A binder for the molybdopterin synthase sulfur carrier subunit from Gammaproteobacteria faces a mixed chemical problem. At this site, oily leucine, isoleucine and valine side chains lie alongside an acidic loop and a helix bearing an arginine. Covering the oily surface releases water, but covering a charge or a backbone amide has a cost unless the binder supplies a partner for it.

Target sequence: MARIVFLAAQRRFTGGCHEMHATVRDFRGVVAAVRERFPEFPESELLGCSVAIDGEIVNRPWLEPIGADSELIFVARIGAG

Starting nanobody (VHH) sequence: QVQLQESGGGLVQPGGSLRLSCAASGSIILVYNPGWYRQTPGNQRELVATIRGSGSIKYADSLKGRFTISRENAENTVYLQMNSLKPEDTAIYYCKYDIIDDDIGAVDYWGQGTQVTVSS

In silico complex, binder last:
């Protein structure tokens, strides 16, 4: 299962949970799984994040495939820099 | 706070070699895009090489084949092996770490720079 990690900025929407696991094939599946588990997590907040996928930051992850045991870290998007 | 320490610069003859290293210390969740940049007076810093968390490497096109980046994840250290050095490689070389911090999120740090001088 993929491991989905939440940092301090995101944990206000997960009730303090640091991580979850889900079976997913792409980023859209990740967003759906997070929102199913944490219904109060706004979709706009998830889509507004950058994501580290297996150690690489992706600002627009919609086109990224997700491996069966990938690690995803949601990161509050930093402006250009 | 993260601190970067570069070493390995100096004076070398054309055709010579140098090995730069950059060690990171501090509290780090993930280093995801460490790399080397260089700067000559009056110009902006330019990419030399980066190495992704996956191990994928990007070099500036003009340096391909002469420079090799590598990393040692256990010590958060990145290396730049520079071979067949030319006078135009003379510059201040900076390491840069893109990191993920639990509180700040994505943030980058620059080293103080190390001078590389290639002259006859």
């Amino acid at each position: 299962m993929a491991r989905i990690v939440f940092l301090a900025a995101q944990r206000r929407f997960t009730g303090g949970c640091h991580e979850m696991h889900a079976t997913v094939r792409d980023f859209r599946g990740v967003v759906a799984a997070v929102r199913e588990r944490f219904p109060e997590f706004p979709e706009s907040e998830l889509l507004g994040c950058s994501v580290a996928i297996d150690g690489e930051i992706v600002n627009r992850p919609w086109l990224e495939p997700i491996g069966a045991d990938s690690e995803l870290i949601f990161v509050a998007r930093i402006g250009a820099g | 706070q993260v601190q970067l320490q570069e070493s390995g610069g100096g004076l070398v003859q054309p055709g010579g070699s140098l090995r730069l290293s950059c060690a990171a210390s501090g509290s780090i969740i993930l280093v995801y895009n460490p790399g080397w940049y260089r700067q000559t007076p009056g110009n902006q810093r330019e990419l030399v090489a980066t190495i992704r968390g996956s191990g994928s490497i990007k070099y500036a096109d003009s340096l391909k084949g002469r420079f090799t980046i590598s990393r040692e994840n256990a010590e958060n250290t990145v290396y730049l092996q520079m071979n067949s050095l030319k006078p135009e490689d003379t510059a201040i070389y900076y390491c840069k770490y893109d990191i993920i911090d639990d509180d700040i999120g994505a943030v980058d740090y620059w080293g103080q720079g190390t001078q590389v001088t290639v002259s006859s």

Residues are numbered sequentially along each chain, without an antibody scheme. All structures and binding effects here are computed, not measured.

In the starting model, binder L30 in CDR1 rests against target G55 and I73, and binder Y32 against target I57. In CDR2, R52 forms a salt bridge with target E56. In CDR3, I100 meets target L7, I57 and V75, while D102 pairs with target R11 and shares a backbone hydrogen bond with target A8. Each mutant is made from and compared with the reference, the best design so far, beginning with this one.

What happens with L to S at position 30, N to G at position 33, D to E at position 102 and V to A at position 107?

Prediction: This mutant is predicted to bind far worse, and the reference stays. It cannot be placed reliably on the target, so its contacts are unknown. Binder L30 and D102 both engage the target in the reference, whereas N33 and V107 make no consistent contact. Shrinking the leucine or lengthening the acid is therefore a plausible cause, though neither is isolated.

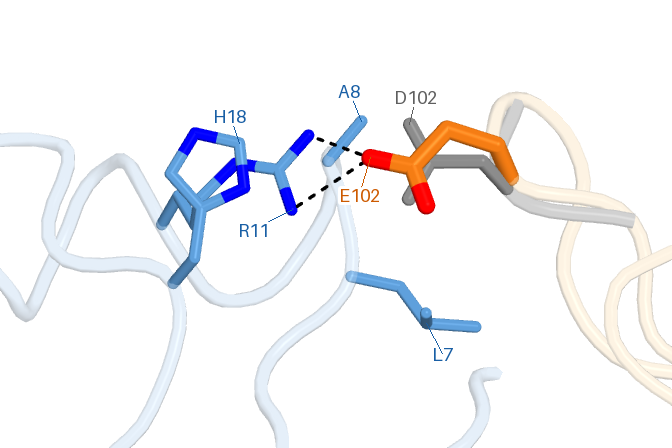
D to E at binder position 102, with the old side chain gray, the new one orange, and target L7, A8, R11 and H18 blue. Dashes in these pictures mark polar contacts in a single prediction; the text goes by what most predictions agree on, which may be fewer bonds.

What about G to A at position 53, S to R at position 54, D to T at position 101 and A to E at position 106?

Prediction: Together these are expected to enhance affinity, and the mutant becomes the reference. The old residues only graze the target. Now binder A53 sits against target G55, and binder R54 lies along target E56, hydrogen-bonding to it through its own backbone. The arginine also bonds to the backbone of target I53 and forms a salt bridge with target E64, a sensible match for this acidic region.

In CDR3, E106 meets target I57 and I78, while T101 remains marginal. Elsewhere, binder I29 gains contact with target L7, and binder D102 adds a hydrogen bond to the backbone of target A8. No single mutation can take the credit.

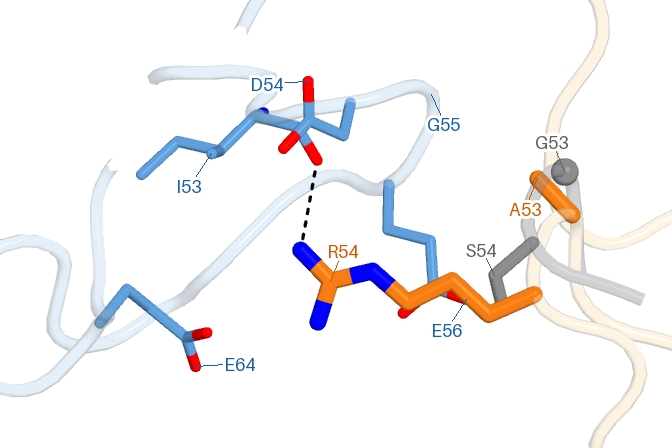
S to R at position 54 and G to A at position 53, with target I53, D54, G55, E56 and E64.

How does E to R at position 106 fare?

Prediction: The charge reversal is predicted to be harmless but no help, so E106 stays. The glutamate leans on target I57 and I78, whereas arginine only brushes target I57 and V75. Neither the charge nor the close contact seems important at this CDR3 position.

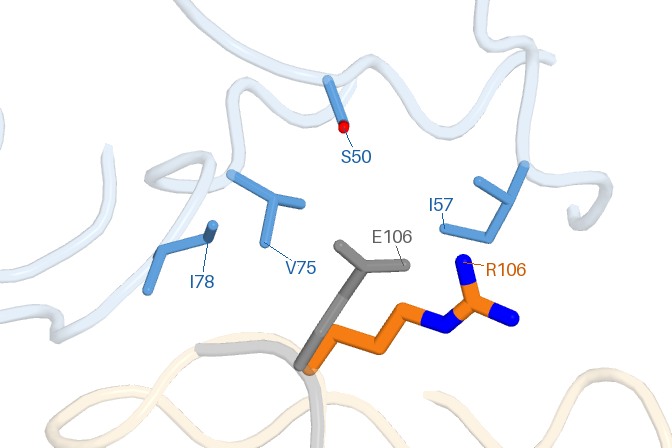
E to R at position 106, with target S50, I57, V75 and I78.

And E to P at position 106?

Prediction: Affinity is expected to remain about the same, and the reference is unchanged. Proline keeps the contact with target I78 and gives up target I57. Tolerance of an acid, a base and a rigid ring suggests that this position contributes little.

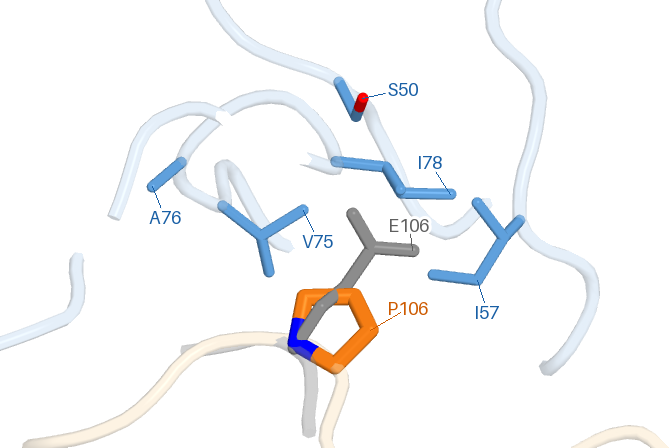
E to P at position 106, beside target S50, I57, V75, A76 and I78.

What does D to W at position 102 do?

Prediction: It is predicted to be very harmful and is dropped. Binder D102 hydrogen-bonds to the backbone of target A8 and pairs its negative charge with target R11. With tryptophan, no dependable binding arrangement emerges. A bulky neutral ring cannot replace the salt bridge and may disturb the backbone pairing too.

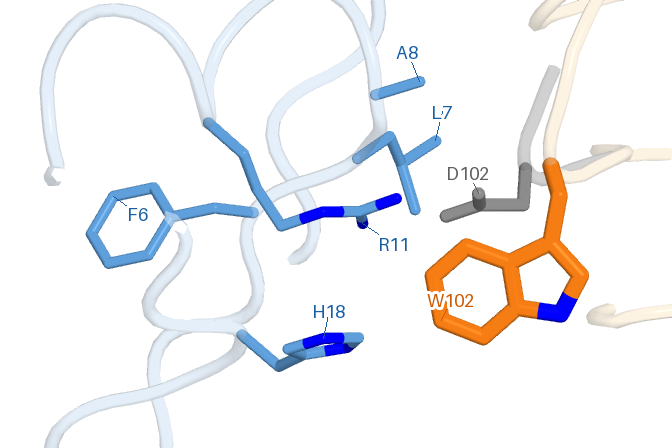
D to W at position 102, with target F6, L7, A8, R11 and H18.

What follows from Y to L at position 32?

Prediction: The mutant is predicted to bind better, and L32 enters the reference. Both side chains lie against target I57, and binder E106 loses its own contact with that residue, so added contacts do not explain the gain. A smaller, wholly nonpolar side chain may simply fit the isoleucine more comfortably.

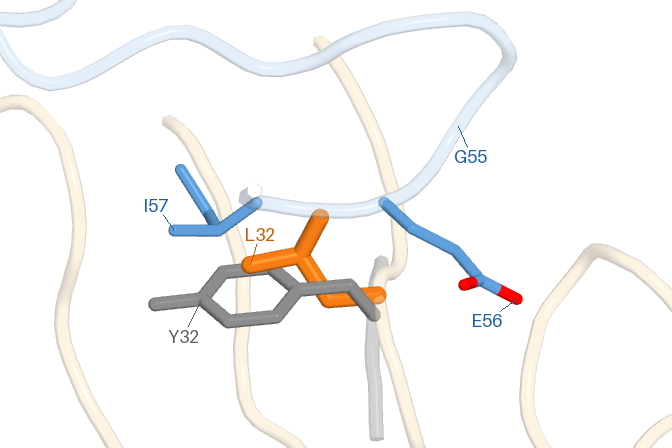
Y to L at position 32, near target G55, E56 and I57.

What comes of V to Y at position 31, A to N at position 53, R to Q at position 54 and G to Y at position 105?

Prediction: The combination is expected to reduce affinity sharply and is not kept. The nanobody sits differently on the target. Where binder V31 skims target G55, Y31 lies against target I57, V75 and I78 and hydrogen-bonds to the backbone of target A76. However, binder N53, Q54 and Y105 find no lasting partners. The new tyrosine contacts apparently cannot offset the lost hold of A53 and R54 on the acidic region, though the individual effects cannot be separated.

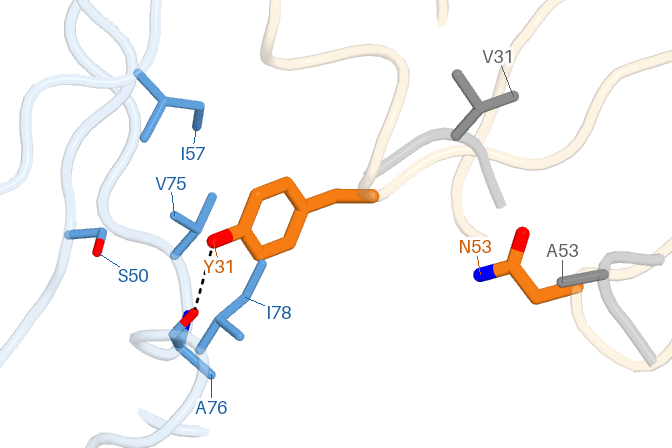
V to Y at position 31 and A to N at position 53, with the reference overlaid on the mutant's pose beside target S50, I57, V75, A76 and I78.

How about I to L at position 100?

Prediction: This mutant is predicted to bind worse, so I100 stays. In the reference, this CDR3 isoleucine contacts target V75. Leucine reaches target L7 and I73 as well, but binder R52 loses its salt bridge with target E56. Moving the side chain's branch point may shift the binder at the expense of that charge pair.

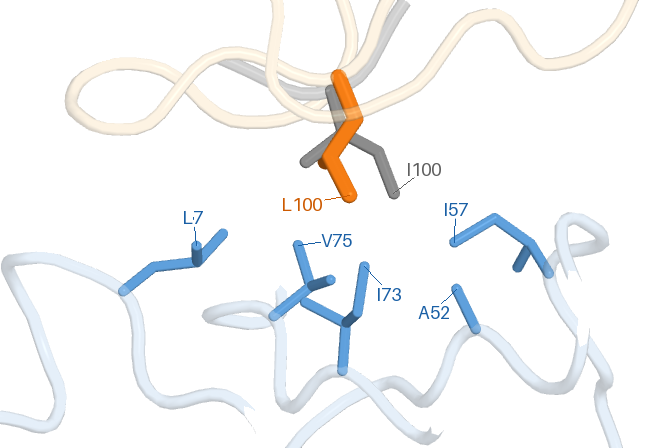
I to L at position 100, among target L7, A52, I57, I73 and V75.

What is the effect of I to W at position 29?

Prediction: It is expected to reduce affinity greatly, and I29 is retained. Tryptophan keeps this CDR1 position against target L7 and adds target V5. Binder L32 also gains target G55, and binder R54 forms a salt bridge with target D54. These contacts do not explain the loss, a reminder that touching more of the target need not improve a design.

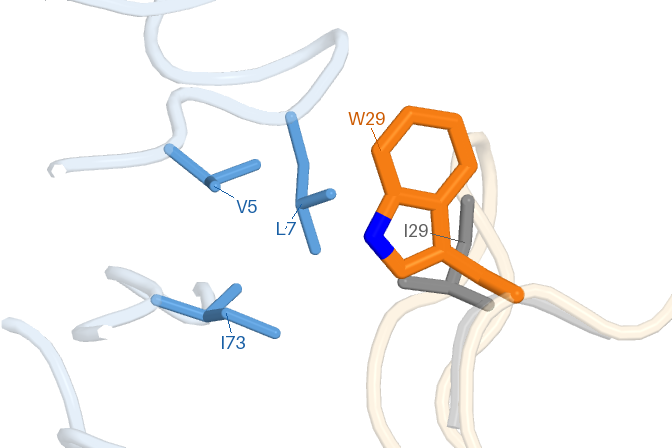
I to W at position 29, with target V5, L7 and I73.

What happens with D to I at position 102?

Prediction: The mutant is predicted to bind far worse and is set aside. The aspartate's links to target A8 and R11 give way to a complex that cannot be modelled with confidence. Isoleucine is much smaller than tryptophan, so their shared result points toward the missing carboxylate more than bulk alone.

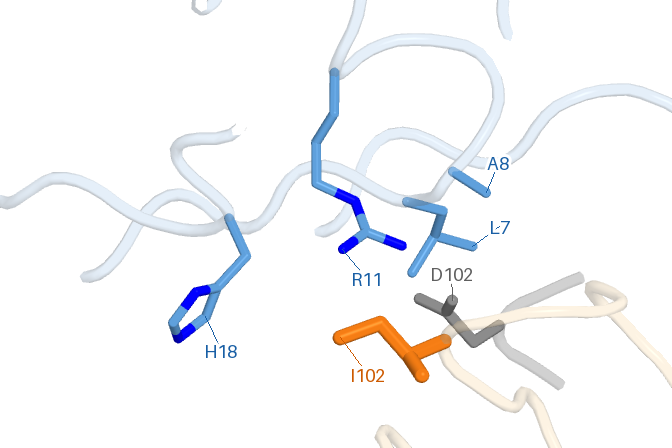
D to I at position 102, near target L7, A8, R11 and H18.

How does L to V at position 30 compare?

Prediction: It is predicted to be harmless, with no clear gain, and the reference keeps L30. The shorter valine still reaches target I73 but lets go of target G55. Nonpolar contact with I73 may be enough here.

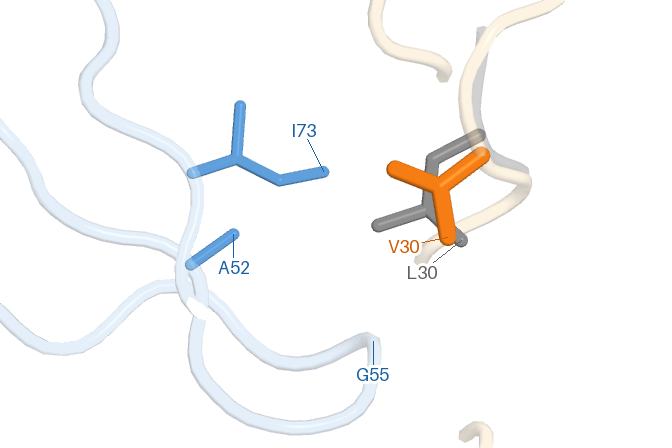
L to V at position 30, with target A52, G55 and I73.

What about L to H at position 32?

Prediction: This mutation is predicted to be very harmful, so L32 remains. Histidine still meets target I57, hydrogen-bonds to its backbone and adds contact with target E56. Binder I100 gains target I57, while binder I29 loses target L7. The hydrogen bond may not repay the cost of pressing a polar ring against an oily side chain.

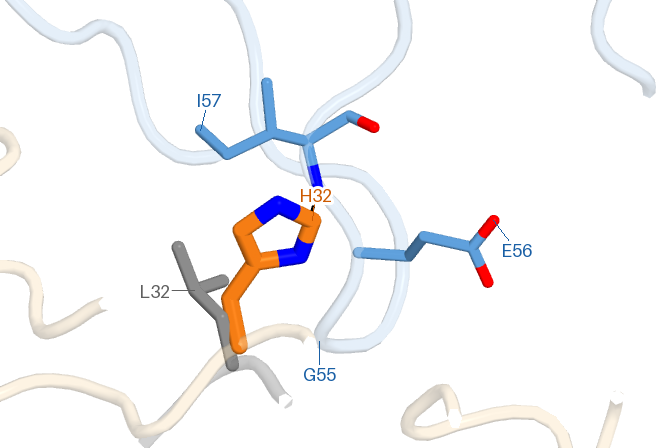
L to H at position 32, beside target G55, E56 and I57.

What does P to S at position 34 do?

Prediction: It is predicted to be helpful, and the mutant becomes the reference. Neither residue consistently touches the target. Binder D102 settles against target A8, while binder R54 loses its backbone hydrogen bond to target E56. The benefit is presumably indirect, perhaps because removing proline's constraint lets CDR1 adjust, but the contacts do not establish this.

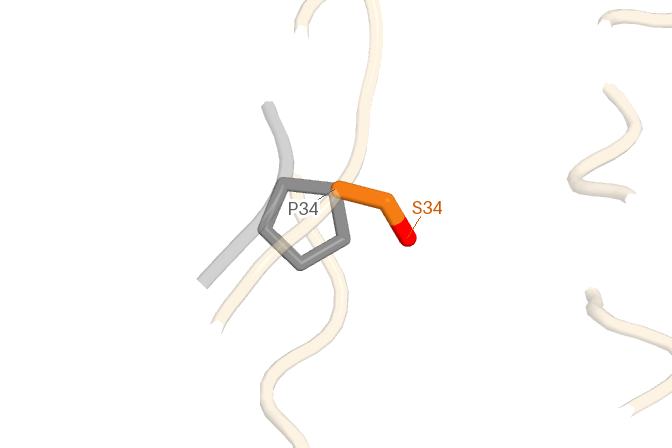
P to S at position 34, with no target residue near enough to draw.

What follows from A to E at position 53, I to F at position 100, D to E at position 103 and G to P at position 105?

Prediction: This set is expected to reduce affinity severely and is discarded. No credible placement is found. In the reference, binder A53 and I100 rest on target G55 and V75 respectively, while binder D103 and G105 make only glancing contact. An acid beside the acidic loop, an oversized ring or a stiffened CDR3 could each contribute.

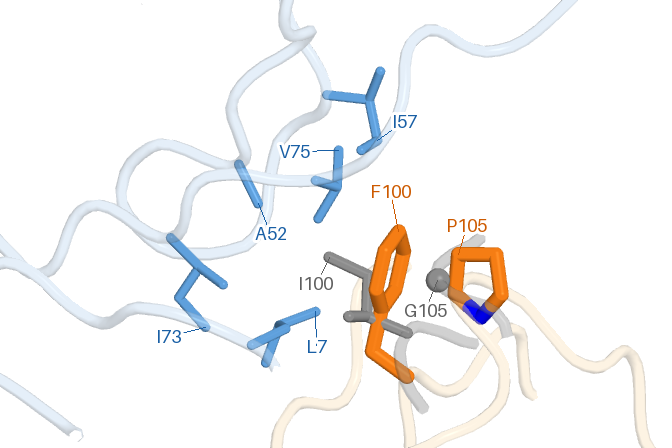
I to F at position 100 and G to P at position 105, with target L7, A52, I57, I73 and V75.

How does L to S at position 32 fare?

Prediction: The mutant is predicted to bind far worse, leaving the reference as it is. Leucine sits against target I57, whereas serine scarcely reaches target G55 and I57. Binder L30 also loses target I73. Binder R54 regains its backbone bond to target E56 and binder I100 picks up target I57, evidently without compensating. Serine is probably too small and polar for this spot.

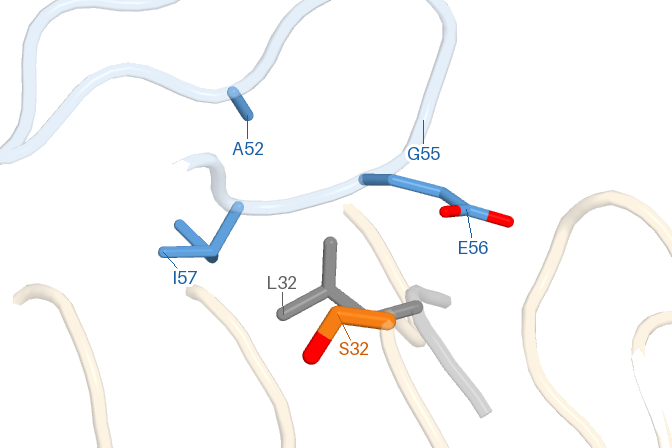
L to S at position 32, with target A52, G55, E56 and I57.

What is the effect of R to Y at position 54?

Prediction: It is expected to reduce affinity, so R54 stays. In the current reference, arginine hydrogen-bonds to the backbones of target I53 and D54 and lies against target D54 and E56. Tyrosine touches target D54 and G55 without those bonds. Other contacts rearrange, with binder L32 replacing L30 and A53 at target G55, and binder I100 moving from target V75 to L7. The acidic loop seems to prefer a flexible, positively charged hydrogen-bond donor.

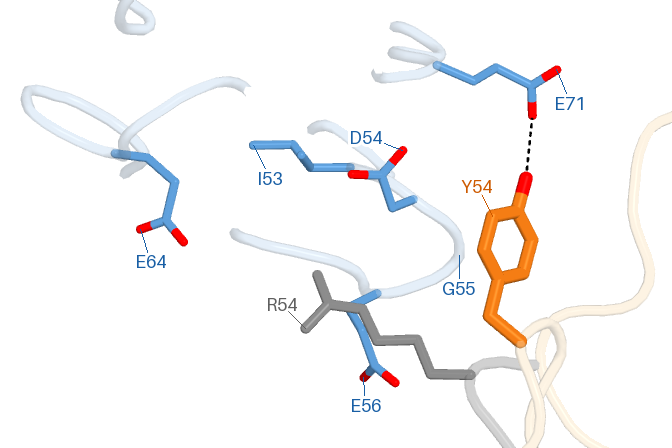
R to Y at position 54, with target I53, D54, G55, E56, E64 and E71.

What comes of I to L at position 29, A to E at position 53, R to T at position 54 and I to T at position 100?

Prediction: The combination is predicted to be very harmful and is not adopted. Its position on the target is too uncertain to read. The mutations alter the residues touching target L7 and V75, remove the arginine at the acidic loop, and put a negative charge beside target G55. Any of these could matter.

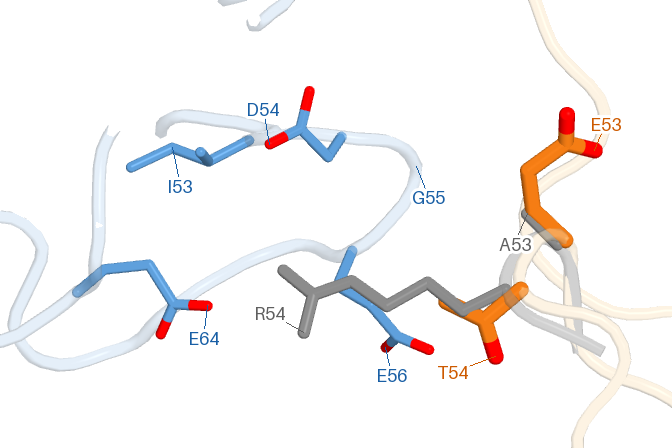
R to T at position 54 and A to E at position 53, with the mutant overlaid on the reference pose beside target I53, D54, G55, E56 and E64.

The best design overall carries A53, R54, T101 and E106, introduced together, followed by L32 and S34. It is predicted to bind far better than the starting nanobody, and its interface is modelled with confidence.

Final sequence: QVQLQESGGGLVQPGGSLRLSCAASGSIILVLNSGWYRQTPGNQRELVATIRARGSIKYADSLKGRFTISRENAENTVYLQMNSLKPEDTAIYYCKYDIITDDIGEVDYWGQGTQVTVSS

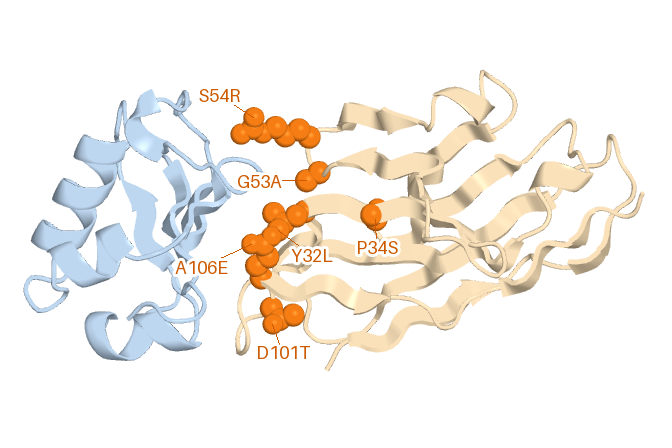
The whole final complex, with the target pale blue, the binder pale orange and side chains that differ from the start as orange spheres.

What does this target want from a binder?

The predictions favor medium-sized aliphatic side chains over the oily surface: binder I29 on target L7, leucine or valine at position 30 on target I73, L32 on target I57, and I100 on target V75. Around that surface they favor complementary charges. Binder D102 serves both target R11 and the backbone of target A8, while binder R52 and R54 engage the acidic loop, with a small A53 between them. Serine is preferred to proline at binder position 34, and position 106 is permissive.

On the binder, the predictions argue against tryptophan at 29, histidine or serine at 32, tyrosine at 54, leucine at 100 and hydrophobic replacements at 102. Additional contacts alone are a poor guide here, and the shape and polarity of each side chain appear to matter more.